# Shaping a nanobody against an Ig-like domain

The surface in question is a patch of strands and neighbouring loops, mixing hydrophobic, polar and charged side chains, on an Ig-like domain-containing protein from Clupeocephala. The binder is a nanobody. Every structure and every verdict on binding here comes from computation, and none from experiment.

Target sequence: MLILFPSNTYLLLININCASCSCLHGTEELICTANLLVIPSKKPHFTQKLEDMDVCVGETSRFAVVVDGKPDPVILWYKDNILLAESSHFTFVYDDRECSLVILNAQSEDEGVYTCTAKNLAGSVSCKAELTVHTGE

Starting nanobody: QVQLQESGGGLVQAGGSLRLSCKASGITLSTYDTTWYRQAPGKERELVALIDRNGNTYTVDSVKGRFTISRDNVQNTVYLEMNNLKPEDTAVYYCNADLSEDDEDYWGQGTQVTVSS

This is the structural model for those sequences.
């Protein structure tokens, strides 16, 4: 059972052990013990935010953020408020706390506003940047 | 005043299906990102699926193809359709509604899902 406290700390009951015991009067009692694990949580925080980028058609673009948070946040990438999925065109790369969106073979329709949202059970945070795609000149 | 109420949990045999509901009052879910989390005994609460305010959906790899998240704006309810359930899906499932811009974060009290072999 998870119990959340309002100050970014939560408690996790683990290793719940119950045993019966007999009393002198023949009454059985269930004695349960549990380890109380206090797991600190921290809302995600970008230590490096997205930056605007310029690329030429056909080139590869890489957006990167550095994010801190506990538990490790899920990273969601958007283009113009549309959630992106991994594909032959978009690749997500995670290395330590660095999270990257790689756009392969950029085209003019890739131009727009990109958003990175980091979310964990303690909250969420977002940052945005623009990609400009030049048509060869 | 804001309430998220989960329902639809229960006991099901492996291979079975359940549909969870998260009904909101005091907020309009179509303006929030709504996330299903789950927590098995002795484990951390983990994200399972998300539907954003624009209707985009995300599911984690462990349930991809089996779980589907959706929203009914008229009923102000988000659903999690769970198919081909496995014993490892046994957990309390929690609904979360959240706006990162306004630092608003709401949770339901959870609904138990138990998958027997």
């Amino acid at each position: 059972m998870l119990i959340l406290f309002p100050s970014n700390t939560y408690l996790l009951l683990i290793n719940i052990n119950c045993a019966s015991c007999s009393c002198l009067h023949g009454t059985e009692e269930l004695i349960c013990t549990a380890n109380l694990l206090v797991i600190p949580s921290k809302k995600p925080h970008f230590t490096q935010k997205l930056e605007d980028m310029d690329v030429c058609v056909g080139e590869t673009s890489r957006f990167a953020v550095v994010v801190d948070g506990k538990p490790d946040p899920v990273i969601l990438w958007y283009k113009d408020n549309i959630l992106l999925a991994e594909s032959s065109h978009f690749t997500f790369v995670y290395d330590d706390r660095e999270c990257s969106l790689v756009i392969l073979n950029a085209q003019s329709e890739d131009e727009g506003v990109y958003t990175c949202t980091a979310k964990n059970l303690a909250g969420s945070v977002s940052c945005k940047a623009e990609l400009t795609v030049h048509t060869g000149e | 005043q804001v309430q998220l109420q989960e329902s639809g949990g229960g006991l099901v045999q492996a291979g079975g299906s359940l549909r969870l509901s998260c009904k909101a009052s005091g907020i309009t879910l179509s303006t929030y990102d709504t996330t299903w989390y789950r927590q098995a005994p002795g484990k951390e609460r983990e994200l399972v699926a998300l539907i954003d305010r624009n209707g985009n959906t995300y599911t984690v790899d462990s349930v991809k193809g089996r779980f589907t998240i959706s929203r009914d704006n008229v009923q102000n309810t988000v659903y999690l359709e769970m198919n081909n359930l496995k014993p490892e899906d046994t957990a309390v499932y929690y609904c979360n509604a959240d706006l990162s811009e306004d630092d608003e974060d709401y949770w339901g009290q959870g609904t138990q899902v138990t998958v027997s072999s």

Numbering runs sequentially along each chain and follows no antibody scheme. Mutations are always in the binder, and each trial modifies the running best and is compared with it.

## Trial 1

Problem: What do D52→Y and Y58→N in CDR2, with D105→G in CDR3, do to binding?

Solution: They are predicted to weaken it greatly, and no reliable pose emerges. Binder Y58 had rested on target V74 and L76, while the aspartates only grazed the target. Losing that ring is a plausible cause, but it is not isolated here.

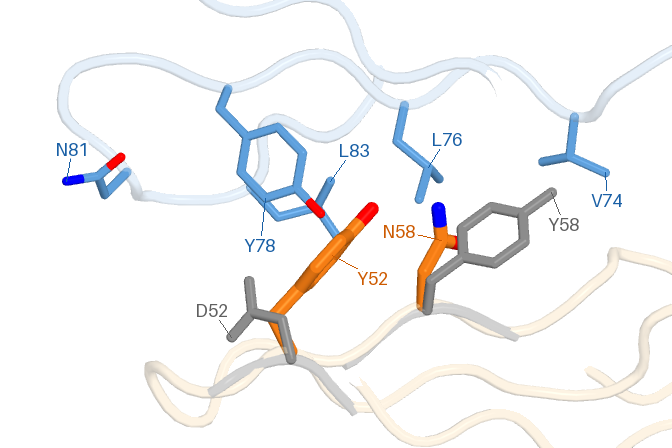
D52→Y and Y58→N, overlaid on the earlier pose near target V74, L76 and Y78, with old side chains gray, new ones orange and target residues blue. Dashes in these pictures mark polar contacts in a single prediction; the text counts only contacts that most of the models share.

## Trial 2

Problem: How does L50→Y in CDR2 fare?

Solution: It is predicted to weaken binding sharply. The leucine lies against target L76 and K119, whereas the tyrosine variant cannot be placed with confidence. A larger, rigid ring probably does not fit.

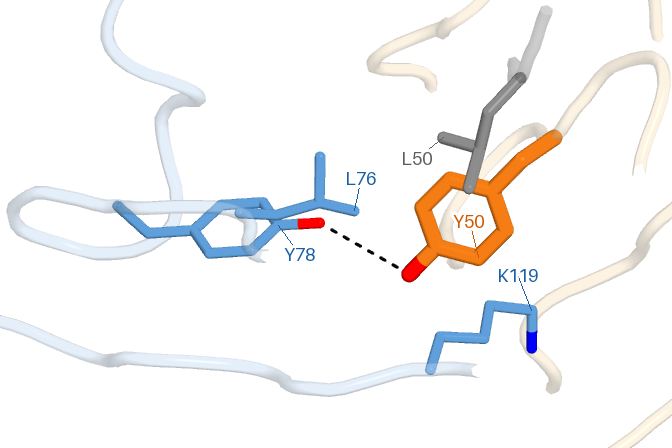
L50→Y beside target L76, Y78 and K119.

## Trial 3

Problem: What comes of lengthening a CDR2 amide with N56→Q?

Solution: The mutation is predicted to strengthen binding and joins the running best. Asparagine hydrogen-bonds to the backbone of target N81 and packs against I82 and L83. Glutamine keeps all this and also bonds to the L83 backbone, presumably through its longer reach. Elsewhere, binder W107 gains target L4, and binder Y37 leaves target K119.

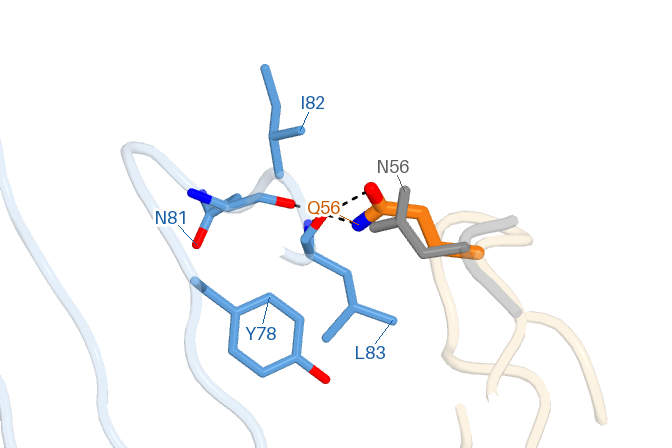
N56→Q beside target N81, I82 and L83.

## Trial 4

Problem: Can leucine stand in for tyrosine, through Y58→L in CDR2?

Solution: A large weakening of binding is predicted. The packing on target V74 and L76 gives way to an uncertain pose, suggesting that hydrophobicity alone is not enough.

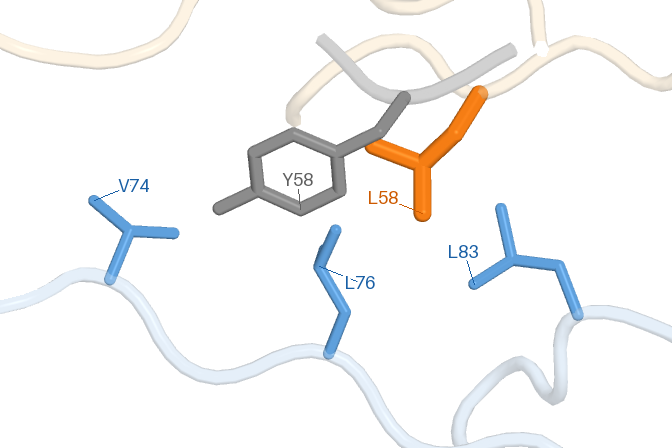
Y58→L beside target V74, L76 and L83.

## Trial 5

Problem: What about Y58→F at the same position?

Solution: Predicted binding stays about level, so tyrosine remains. Phenylalanine covers target V74 and L76 too, although binder W107 loses target L4. The flat ring appears to matter more than its hydroxyl.

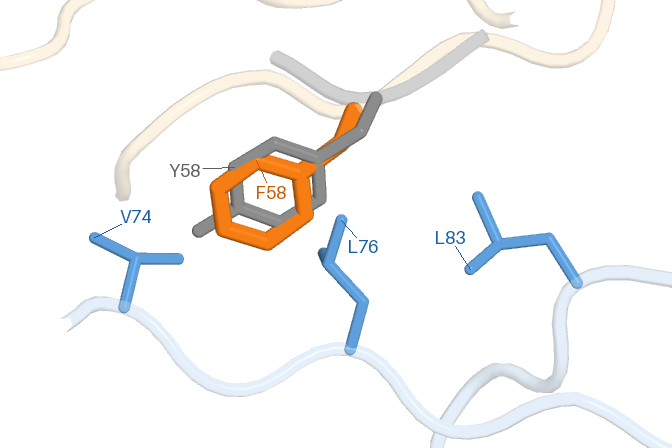
Y58→F beside target V74, L76 and L83.

## Trial 6

Problem: What follows from D33→S in CDR1 plus S100→I in CDR3?

Solution: The pair is predicted to weaken binding severely, leaving no dependable pose. Binder S100 had touched target S124, and D33 had no stable partner. These contacts do not explain so large a loss.

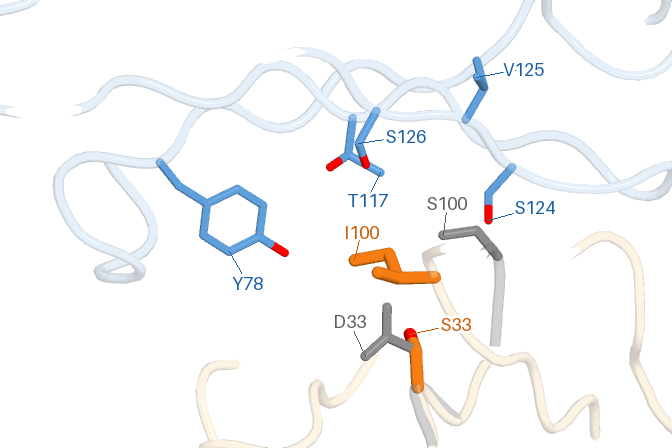
S100→I and D33→S, overlaid on the earlier pose near target Y78, T117 and S124.

## Trial 7

Problem: How does CDR2 respond to D52→V and Q56→Y?

Solution: Binding is predicted to weaken greatly, and the pose becomes uncertain. Binder D52 only brushed target Y78, but Q56 bonded to the backbone of target N81 and L83. Tyrosine may be unable to copy that arrangement, though either mutation could be responsible.

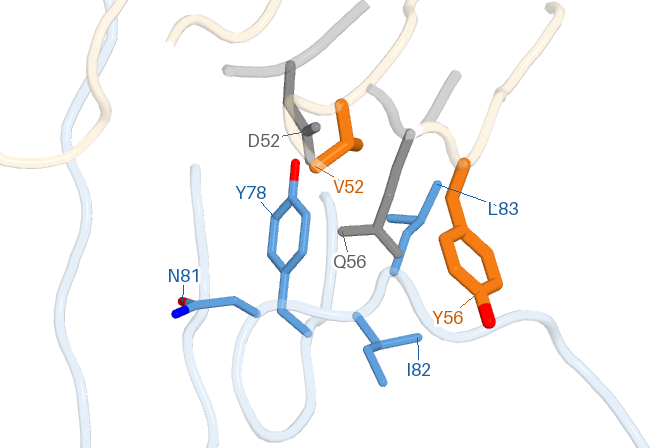
Q56→Y and D52→V near target Y78, N81 and L83.

## Trial 8

Problem: What happens when D98→W puts a large ring into CDR3?

Solution: Predicted binding hardly changes, and aspartate stays. Its salt bridge to target K119 and hydrogen bond to S124 are traded for packing on T117, K119 and S124. Binder D105 takes over the bridge and S100 reaches target V125 and S126, while T35, L50 and W107 lose contacts. Gains and losses seem to cancel.

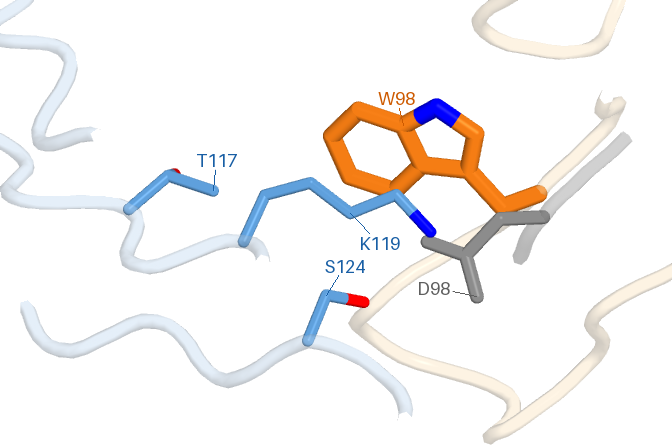
D98→W beside target T117, K119 and S124.

## Trial 9

Problem: What is the effect of D98→A with D103→W, both in CDR3?

Solution: Together they are predicted to weaken binding drastically. The aspartates had formed salt bridges with target K119 and K43, respectively. Removing both charges may be why no convincing pose remains.

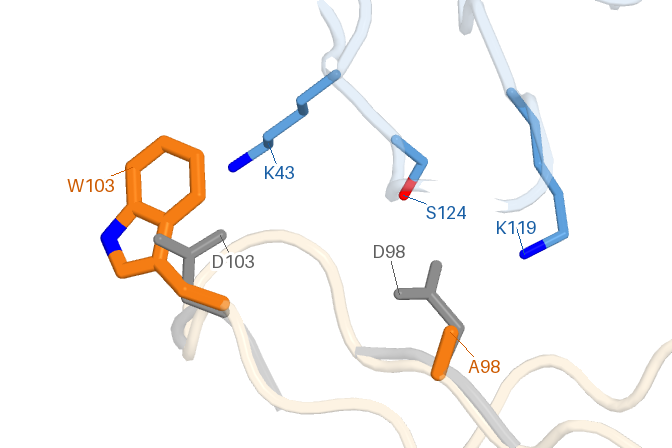
D103→W and D98→A, overlaid on the earlier pose near target K43, K119 and S124.

## Trial 10

Problem: Where do Q56→F in CDR2 and D98→Y in CDR3 lead?

Solution: They are predicted to weaken binding greatly, with no trustworthy pose. Neither ring supplies the amide that bound target N81 and L83 or the charge that paired with K119. Since position 98 tolerated tryptophan, suspicion leans toward Q56→F, without proof.

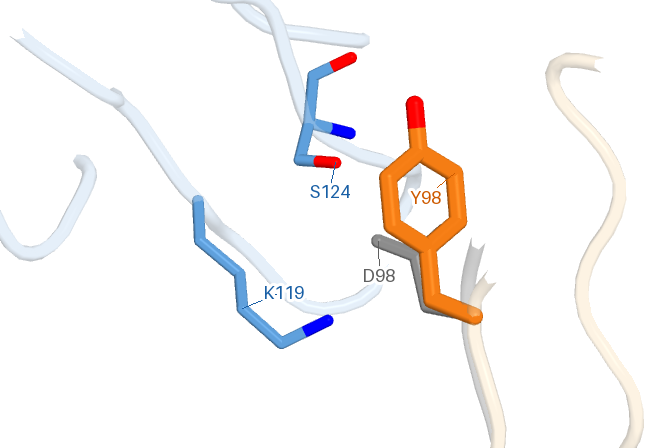
D98→Y, overlaid on the earlier pose near target K119 and S124.

## Trial 11

Problem: How do N96→I and D103→N in CDR3 fare?

Solution: The prediction is much weaker binding, without a settled pose. Isoleucine cannot make binder N96's hydrogen bond to target K119, and asparagine cannot form D103's salt bridge to target K43. Either loss could matter.

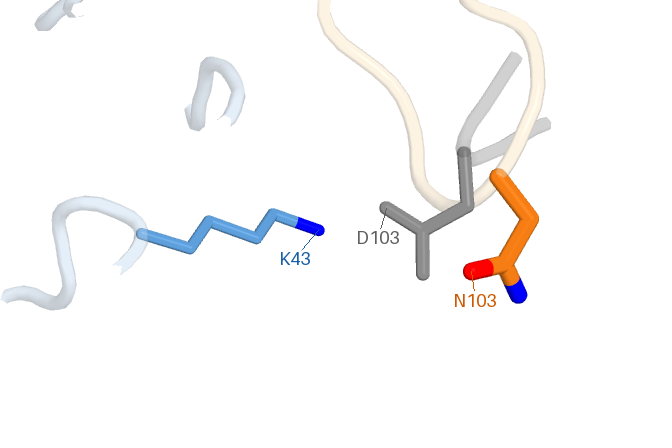
D103→N beside target K43.

## Trial 12

Problem: What do T31→S and Y32→F in CDR1, with N54→L in CDR2, change?

Solution: They leave predicted binding much as it was and are not kept. Neither CDR1 position holds a steady contact before or after. Leucine turns a glancing touch on target N81 into packing, apparently to little effect.

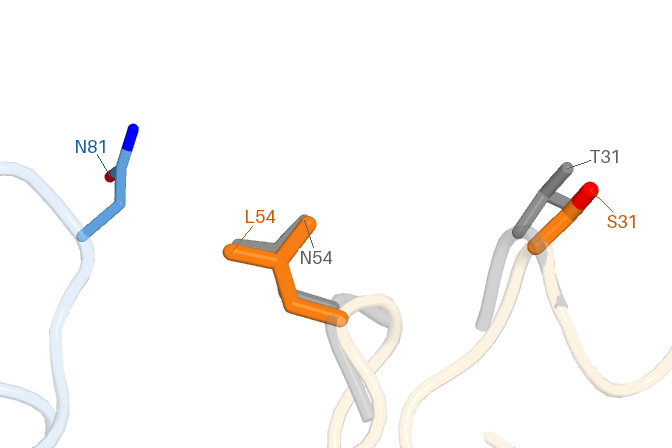
N54→L and T31→S, with target N81.

## Trial 13

Problem: Does valine suit CDR2, as Q56→V?

Solution: It is predicted to weaken binding greatly, and the pose is no longer reliable. Valine's short side chain cannot hydrogen-bond to the backbone of target N81 or L83. This lone mutation supports the inference that position 56 needs its amide.

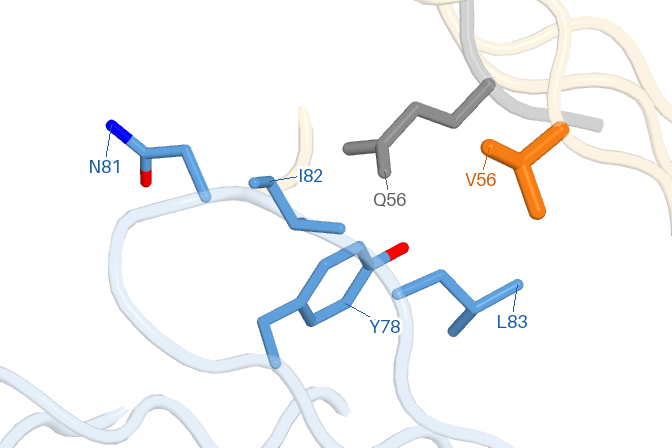
Q56→V beside target N81, I82 and L83.

## Trial 14

Problem: What results from R53→K in CDR2, with S100→I and E104→L in CDR3?

Solution: The set is predicted to strengthen binding, and all three are carried forward. Isoleucine extends serine's packing on target S124 to V125, and binder Y37 gains target N120. Positions 53 and 104 stay without stable partners. The added packing may help, which casts suspicion on D33→S in trial 6, though the accompanying mutations differ.

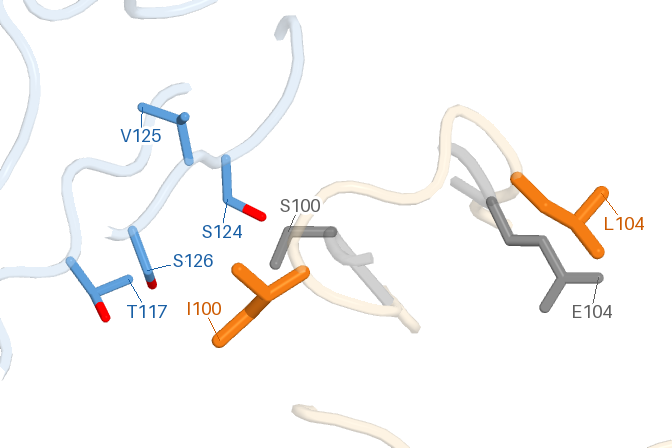
S100→I and E104→L near target T117, S124 and V125.

## Trial 15

Problem: How about N54→L in CDR2, with E101→D and D102→E in CDR3?

Solution: Binding is predicted to strengthen, making this the running best. Binder E101 only skimmed target S124 and S126. D101 pairs backbone to backbone with S124, packs on V125, and hydrogen-bonds to the backbone and side chain of S126. Binder L54 and E102 merely graze target N81 and K43, so the shorter acid is the likeliest contributor, perhaps letting CDR3 lie closer to the strand.

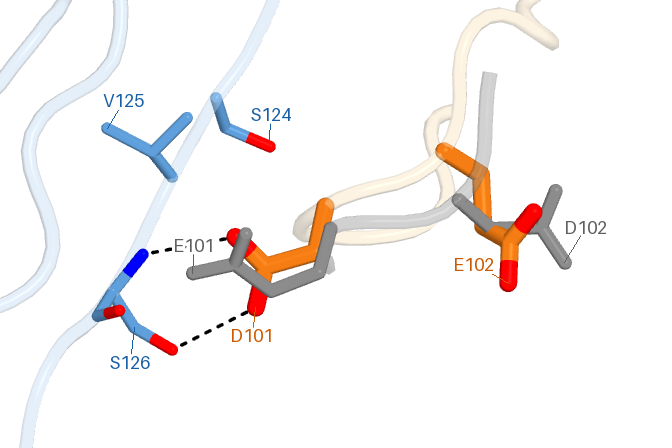
E101→D and D102→E near target S124, V125 and S126.

## Trial 16

Problem: What do T57→E in CDR2 and D103→L in CDR3 bring?

Solution: They are predicted to weaken binding steeply, with no credible pose. Binder T57 scarcely met target L83, whereas D103 paired with target K43. Losing that salt bridge is again a suspect, although D103 has never changed alone.

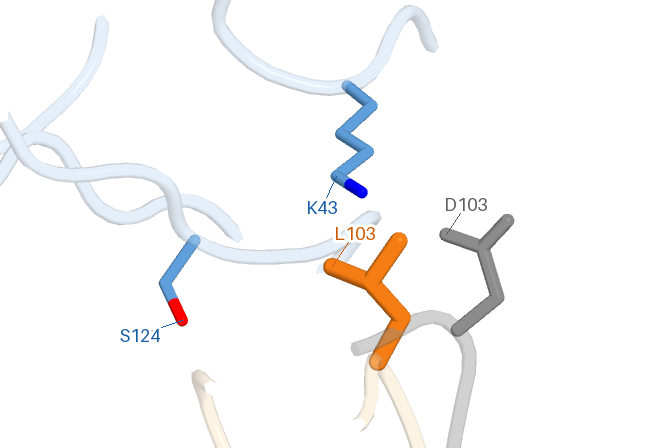
D103→L, overlaid on the earlier pose near target K43 and S124.

## Trial 17

Problem: What is the outcome of L54→W in CDR2 with I100→V in CDR3?

Solution: This pair is predicted to strengthen binding, and both are kept. Where leucine brushed target N81, tryptophan packs on N81 and Y78, and binder D52 gains a hydrogen bond to Y78. Isoleucine had by now spread over target T117 and S124 through S126. Valine keeps all but S126, which binder D101 now packs against. The broad ring may fill unused space, but the credit cannot be divided.

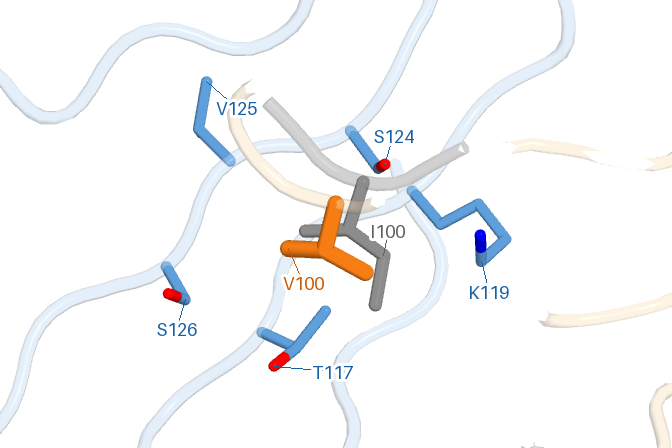
I100→V beside target T117, S124, V125 and S126.

## Trial 18

Problem: What about D33→Q in CDR1, L50→E in CDR2 and V100→T in CDR3?

Solution: A large weakening of binding is predicted, and the pose is uncertain. Glutamine removes the salt bridge that binder D33 now makes with target K119. Glutamate brings charge where leucine met target L76, and threonine adds polarity against target T117, S124 and V125. Any of these could contribute.

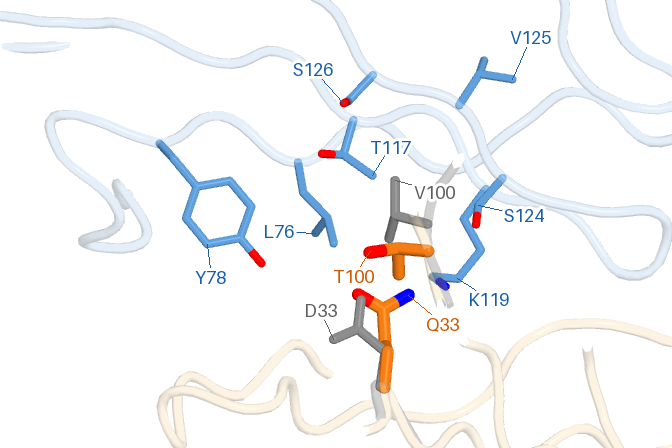
V100→T and D33→Q, overlaid on the earlier pose near target T117, K119 and V125.

## What this target wants

The best design comes from trial 17 and carries R53→K, N54→W, N56→Q, S100→V, E101→D, D102→E and E104→L. It is predicted to bind far more strongly than the start, with a confidently modelled interface.

Final nanobody: QVQLQESGGGLVQAGGSLRLSCKASGITLSTYDTTWYRQAPGKERELVALIDKWGQTYTVDSVKGRFTISRDNVQNTVYLEMNNLKPEDTAVYYCNADLVDEDLDYWGQGTQVTVSS

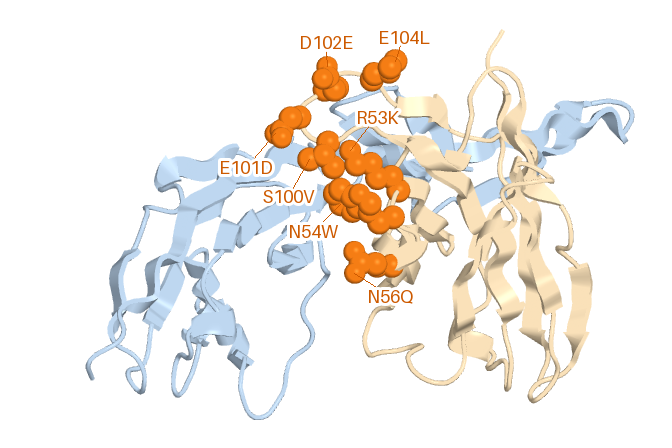
The final complex, with the target pale blue, the binder pale orange and side chains that differ from the start as orange spheres.

In CDR2, the predictions favor an aromatic ring at 58 over target V74 and L76, leucine at 50, and glutamine at 56 for the backbone of target N81 and L83. Binder W54 and D52 against target Y78 also belong to the best design.

In CDR3, they favor a branched hydrophobic residue at 100 and aspartate at 101 along target S124 to S126, though both arrived with other mutations. Binder D33 and D98 pair with target K119, and D103 with K43; of these, only D98 was replaced without predicted loss, by tryptophan. Framework Y37, R45 and W107 cover target L121, while L47 meets V74.

The clearest things to avoid, according to the predictions, are tyrosine at 50, valine at 56 and leucine at 58. Removing the charge at 33 or 103 also looks risky, although that evidence comes only from combined mutations.